Editing a nanobody against a DUF1320 domain-containing protein

The target is a DUF1320 domain-containing protein: MTDRKYLPTLSELVDRLSIVQLKEVFISDHKEEYAQEISDIVHDIDAILSDENIILDGNTIRAIIVLSQMNLHIWHNESNYRKGIKDGNNLELTHGLNGIRNTAKNKIQETAGGRKDYKIDCLAAEFKDWDISWSA

The starting nanobody, numbered sequentially along its chain, is: QVQLVETGGGLVQPGGSLKLSCAASGSTKDIVEVGWYRQAPGKQRELVATMASNGGIYSEDSVKGRFTISRDNAKNTVYLQMNSLKPEDTAVYYCNAWAFLRTFVDYWGQGTQVTVSS

This is the structural model for those sequences.
Amino acid sequence: MTDRKYLPTLSELVDRLSIVQLKEVFISDHKEEYAQEISDIVHDIDAILSDENIILDGNTIRAIIVLSQMNLHIWHNESNYRKGIKDGNNLELTHGLNGIRNTAKNKIQETAGGRKDYKIDCLAAEFKDWDISWSA
Amino acid sequence: QVQLVETGGGLVQPGGSLKLSCAASGSTKDIVEVGWYRQAPGKQRELVATMASNGGIYSEDSVKGRFTISRDNAKNTVYLQMNSLKPEDTAVYYCNAWAFLRTFVDYWGQGTQVTVSS
């Protein structure tokens, strides 16, 4: 068996941080485990920023905020769908939210010069009422 | 990885009661909701009841007032107390854990048979 090691990228760590932070806020159990995971993720983010000499600019900070909002919306929409609370467009809504989430991850990763997920960028940008002014 | 083991199914007369248990092991910190589903012969699997990690409960209308979901966090176990059982409650009952890692993942137990018959 060939061993492959894959370390998380900056955008993957930020995405994970957003998710664990939601858990710490909204879940009554496992608080100590969430706090430890958050501390580990923050440590690794700091290491990447230092080792790669990355300076987060305002647009990158904005992308982090968008990513976090999309993770919260995805959680809410998926929870409602499972309970039969459907507005007729749940699958399209989740698809669009994930598209914006992945676009935000790509913007964060451009700061670090790493891998992108090109497949989803274009689809998210095509939802009329969800335009985000990334090009500014 | 989450593993789920159900117990407590069986044969019961109409109007009777059963209590199902589901023991969870593994990465339980990733679980954001737990629940019970059921599948009657020839039908699609349907939601019975869920409990969010914050304690929020949802139950299908057909079981409200009769079925109660609860949990014991110290044992990583979720329960379904089923009262006033009817023949239409006959099904395989599955425990579900809904987890949020990078994406959402469902974990399922292997199921326990509940049969309500005279």

All structures and effects on binding here are a model's predictions, not measured results.

What's the verdict on D30P, in the binder's CDR1?

Result: Unfavourable, with far weaker predicted binding. Binder D30 forms a salt bridge with target K23, and the proline candidate cannot be placed reliably on the target. Proline removes the charge and constrains the backbone, and either could be responsible.

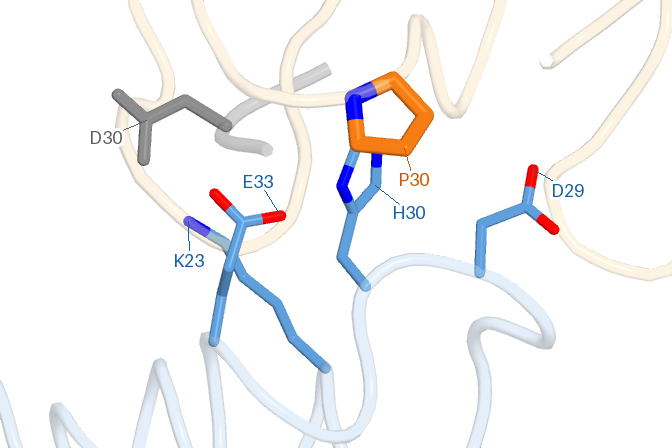
D30P laid onto the earlier pose near target K23, D29, H30 and E33, with the old side chain gray, the new one orange and target residues blue. These views use one predicted model apiece and draw its polar contacts as dashes; the text follows the consensus of the predictions, so the two can differ.

Should E33W, in CDR1, be considered a gain-of-binding edit?

Result: Yes, it is predicted to gain binding, and it joins the running best. The glutamate hydrogen-bonds to target S79 and pairs with K83. Tryptophan gives up that salt bridge, keeps a bond to S79 and lies against S79, R82 and K83. Its broad ring plausibly suits the long carbon stems of arginine and lysine, though neighbouring contacts also shift.

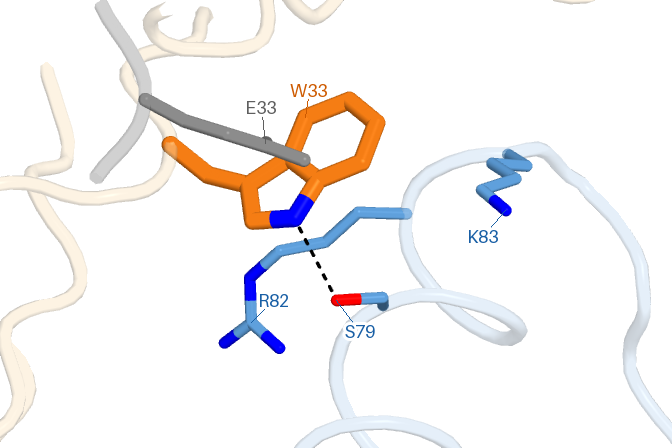
E33W with target S79, R82 and K83.

Is V32F, in CDR1, an improvement over the running best?

Result: No, it's predicted to be on par, so valine stays. Valine touches target W75, while phenylalanine also reaches K23 and I27. Binder F100 loses its own contact with W75, however, so gains and losses may cancel.

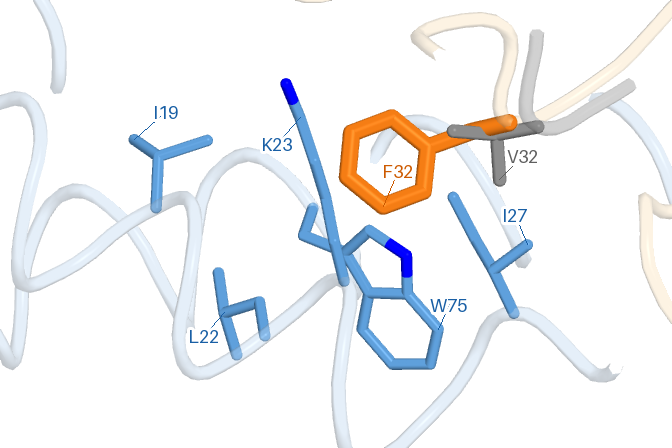
V32F with target I19, L22, K23, I27 and W75.

What's the verdict on V32I in CDR1 together with Y58D in CDR2?

Result: Unfavourable, with much weaker binding expected. Beforehand, binder V32 meets target W75, and binder Y58 rests on target K83 and G84. Afterwards, no trustworthy arrangement emerges. Losing the aromatic ring may matter, but neither edit is tested alone.

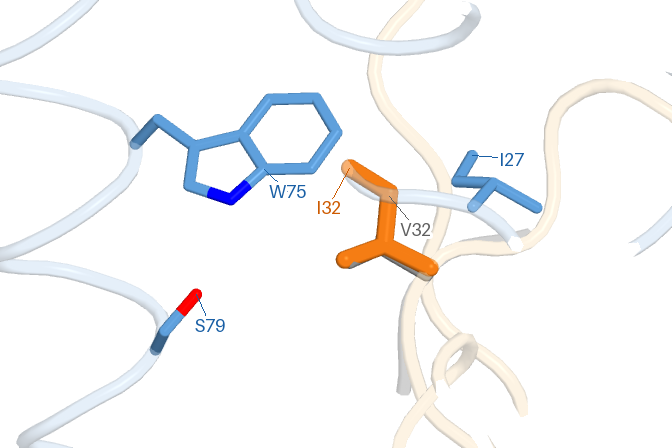
V32I with target I27, W75 and S79.

Does L101A, in CDR3, count as a gain-of-binding edit?

Result: Yes, modelled binding improves, and the edit is carried forward. Leucine and alanine both only graze target I19 and K23, so the contacts do not explain the gain.

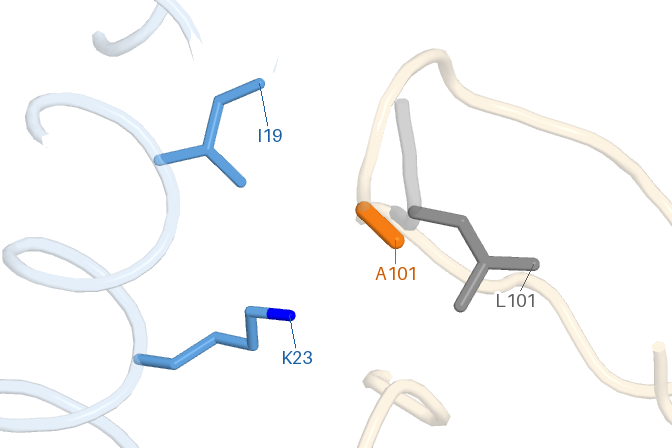
L101A with target I19 and K23.

Is the candidate with S53G in CDR2 and R102E in CDR3 an improvement over the running best?

Result: Yes, a predicted improvement, and both edits are kept. Glycine loses serine's packing against target I27 but adds a backbone-to-backbone hydrogen bond with S28. Binder R102 sits close to the similarly positive target R16, and glutamate removes that pairing while preserving the backbone bond to target R101. A closer backbone fit or reduced repulsion could each help, and the credit cannot be divided.

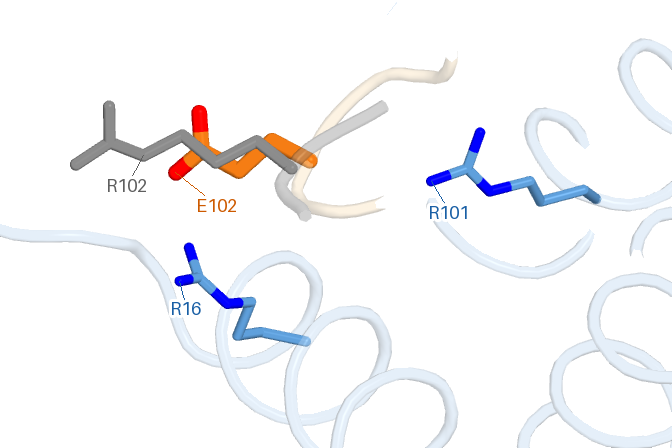
R102E with target R16 and R101.

What's the verdict on W98K, in CDR3?

Result: Unfavourable, with far weaker computed binding. Tryptophan lies against target E78 and R82. Lysine touches both and forms a salt bridge with E78, but it brings a positive charge beside R82, and binder W33 loses its bond to target S79. Repulsion and the missing ring probably outweigh the new charge pair.

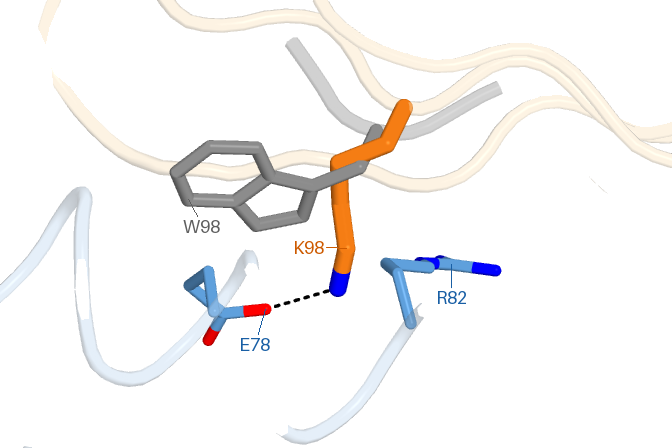
W98K with target E78 and R82.

Should I31F in CDR1 with F104L in CDR3 be considered a gain-of-binding candidate?

Result: No, the predicted effect is neutral, and neither is kept. Binder position 31 hardly reaches target I27 with either side chain. At binder position 104, leucine retains target I74 and exchanges T94 and N98 for E78, which may be an even trade.

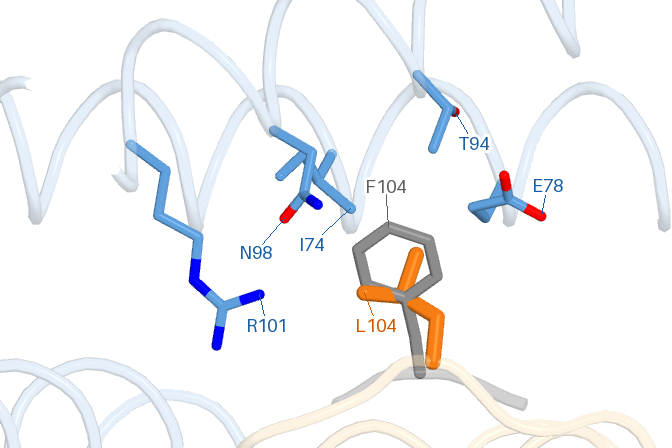
F104L with target I74, E78, T94, N98 and R101.

Is F104I alone an improvement over the running best?

Result: No, it's modelled as on par. Isoleucine keeps target I74 and lets go of T94 and N98, suggesting that this CDR3 ring's extra reach adds little.

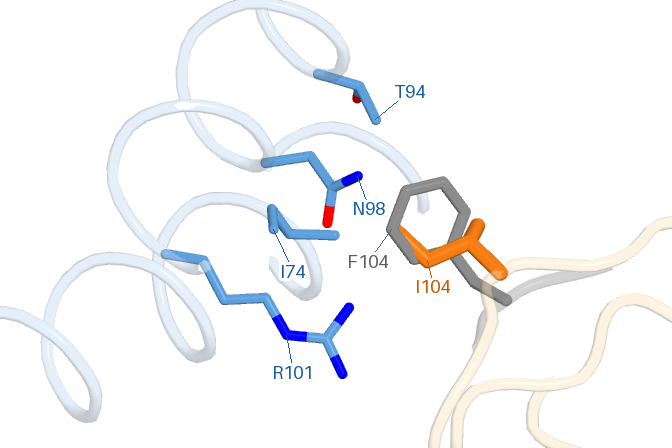
F104I with target I74, T94, N98 and R101.

What's the verdict on Y58W, in CDR2?

Result: Neutral. Predicted binding is essentially unchanged. Tryptophan preserves tyrosine's packing against target K83, hydrogen-bonds to its backbone and touches G84. Additional contacts need not make a better design, and tyrosine stays.

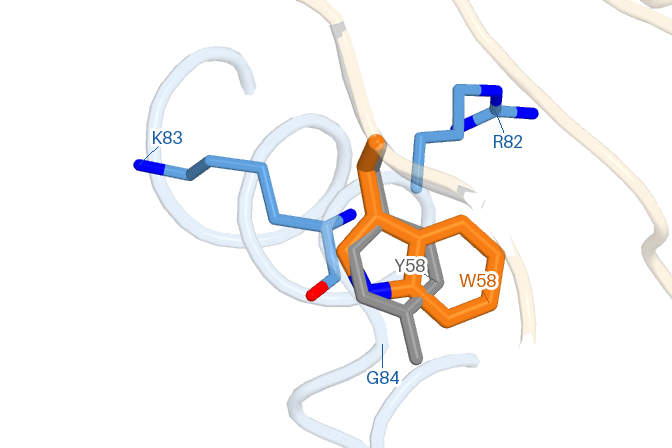
Y58W with target R82, K83 and G84.

Should N96W, at the base of CDR3, be considered a gain-of-binding edit?

Result: No, it is predicted to lose a great deal of binding. Asparagine only brushes target R82, whereas tryptophan presses against it. That contact does not explain the loss, though the bulky ring may crowd a site where several binder residues already meet the arginine.

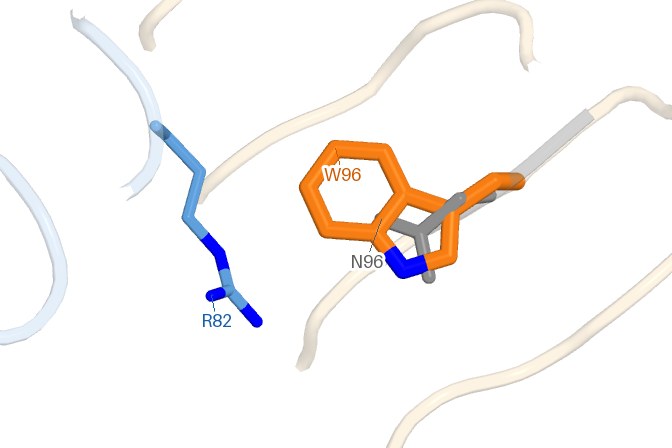
N96W with target R82.

Does T28R in CDR1 with T50R in CDR2 improve on the running best?

Result: No, it's a large step backward in the prediction. Binder position 28 stays at the fringe of target H30. Binder T50 hydrogen-bonds to the backbone of target R82, while its replacement leans on target K83, and binder L47 loses touch with R82. The lost bond and extra positive charge beside a basic patch are plausible causes, although the edits are not separated.

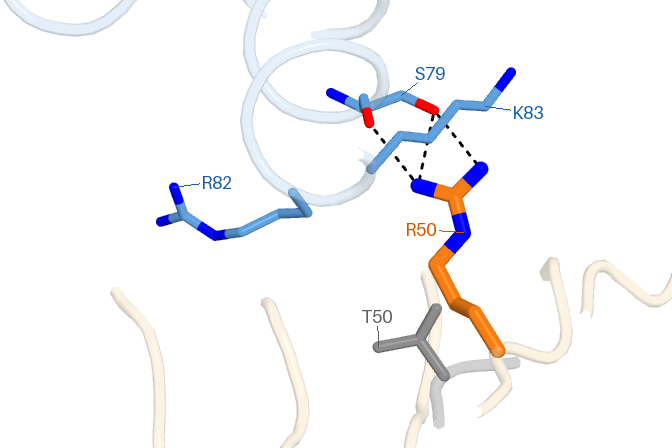
T50R with target S79, R82 and K83.

What's the verdict on I31F in CDR1 paired with Y58E in CDR2?

Result: Unfavourable, with weaker predicted binding. Binder position 31 remains marginal to target I27. Glutamate, like tyrosine, lies against target K83, but forms no salt bridge despite the opposite charge. Since I31F appears earlier in a neutral pair, suspicion falls on losing the ring at 58, without proof.

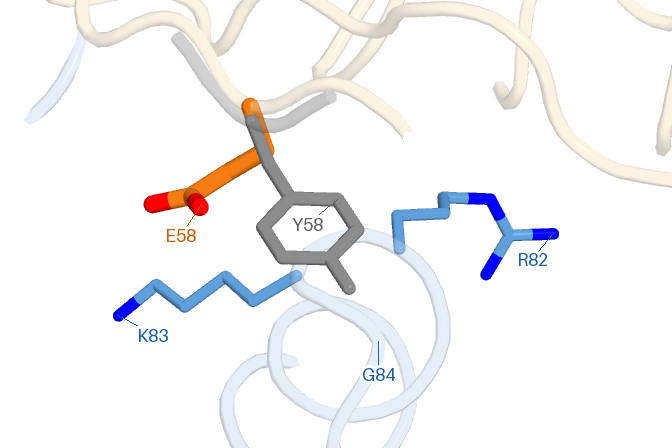
Y58E with target R82, K83 and G84.

Is I31M, in CDR1, a gain-of-binding edit?

Result: No, computed binding is about the same. Methionine, like isoleucine, scarcely meets target I27, which fits a position with little part in the interface.

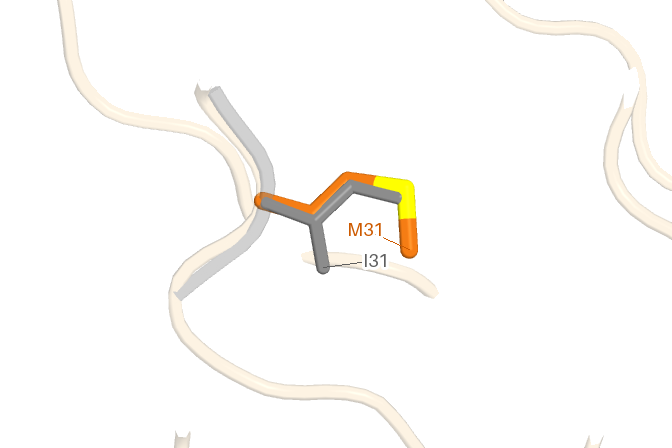
I31M, with no target residue near enough to be drawn.

Is the candidate with W98F and F104S, both in CDR3, an improvement over the running best?

Result: No, it's expected to be on par, and it is set aside. Phenylalanine at 98 maintains tryptophan's contacts with target E78 and R82, so a smaller ring seems sufficient. Serine at 104 gives up target I74, T94 and N98 and finds no lasting partner. That packing appears dispensable, unless the other edit compensates.

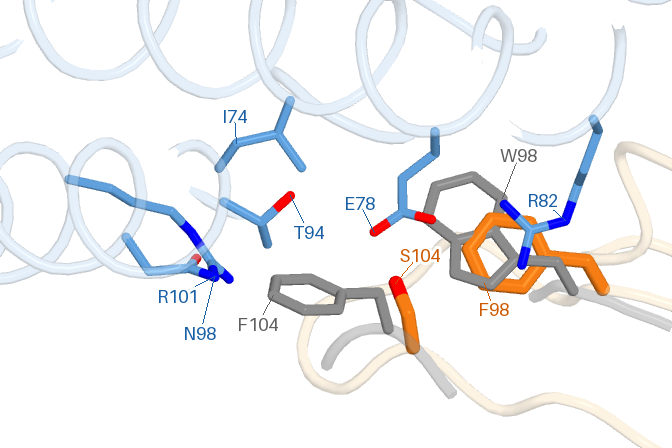
W98F and F104S with target I74, E78, R82, T94, N98 and R101.

What's the verdict on Y58F, in CDR2?

Result: Neutral, with modelled binding much the same. Phenylalanine still rests on target K83 and also reaches G84. Alongside the other edits here, this suggests that the ring matters more than tyrosine's hydroxyl.

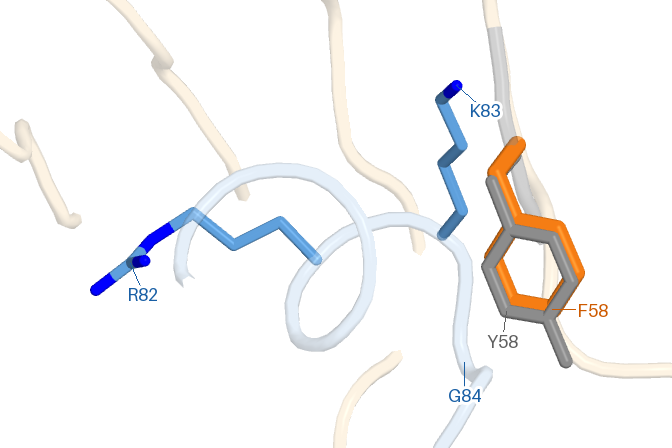
Y58F with target R82, K83 and G84.

Should K29R in CDR1 with F100L in CDR3 be considered a gain-of-binding candidate?

Result: No, predicted binding falls sharply. Arginine preserves lysine's contacts with target H30, Y34 and E37 and adds E33. Leucine retains target I19, W75 and the backbone bond to K23, but loses N71 and I74. Poorer filling of this largely hydrophobic patch seems the likelier cause, though neither edit is isolated.

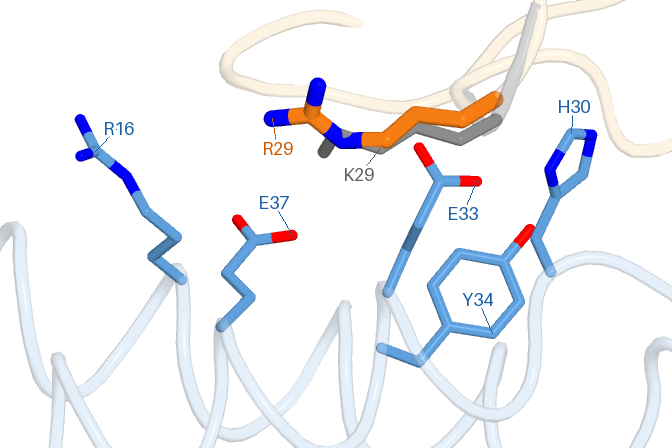
K29R with target R16, H30, E33, Y34 and E37.

The best design overall carries E33W, S53G, L101A and R102E, and is predicted to bind far better than the start, with a confidently modelled interface: QVQLVETGGGLVQPGGSLKLSCAASGSTKDIVWVGWYRQAPGKQRELVATMAGNGGIYSEDSVKGRFTISRDNAKNTVYLQMNSLKPEDTAVYYCNAWAFAETFVDYWGQGTQVTVSS

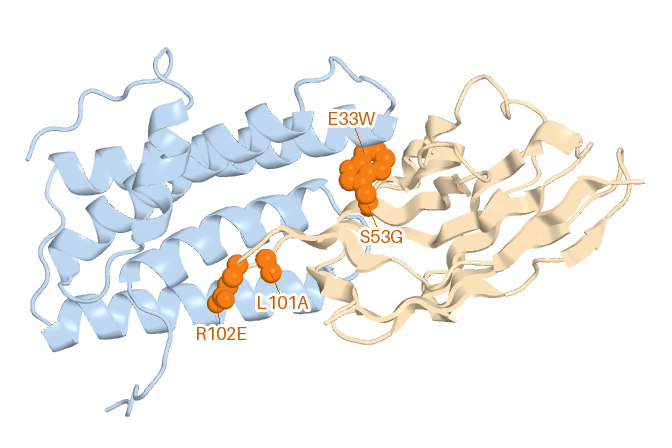
The final complex, with the target pale blue, the binder pale orange and the side chains that differ from the start as orange spheres.

So what does this target want from a binder? Around target E78, S79, R82 and K83, the predictions favour aromatic rings: tryptophan at binder position 33, tryptophan or perhaps phenylalanine at 98, and tyrosine, phenylalanine or tryptophan at 58. Binder T50 and D106 complete this patch with a hydrogen bond and a salt bridge to target R82.

Elsewhere, the favoured design keeps binder F100 against target I19, N71, I74 and W75, an acidic binder D30 opposite target K23, and a basic binder K29 opposite target E37. The predictions also favour a small alanine at binder position 101, and glycine at 53 together with glutamate at 102. Binder positions 31 and 104 appear tolerant.

They disfavour proline at binder position 30, tryptophan at 96 and added positive charge near target R82 and K83. On the less certain evidence of paired edits, they also argue against an acid at binder position 58 or a smaller side chain at 100.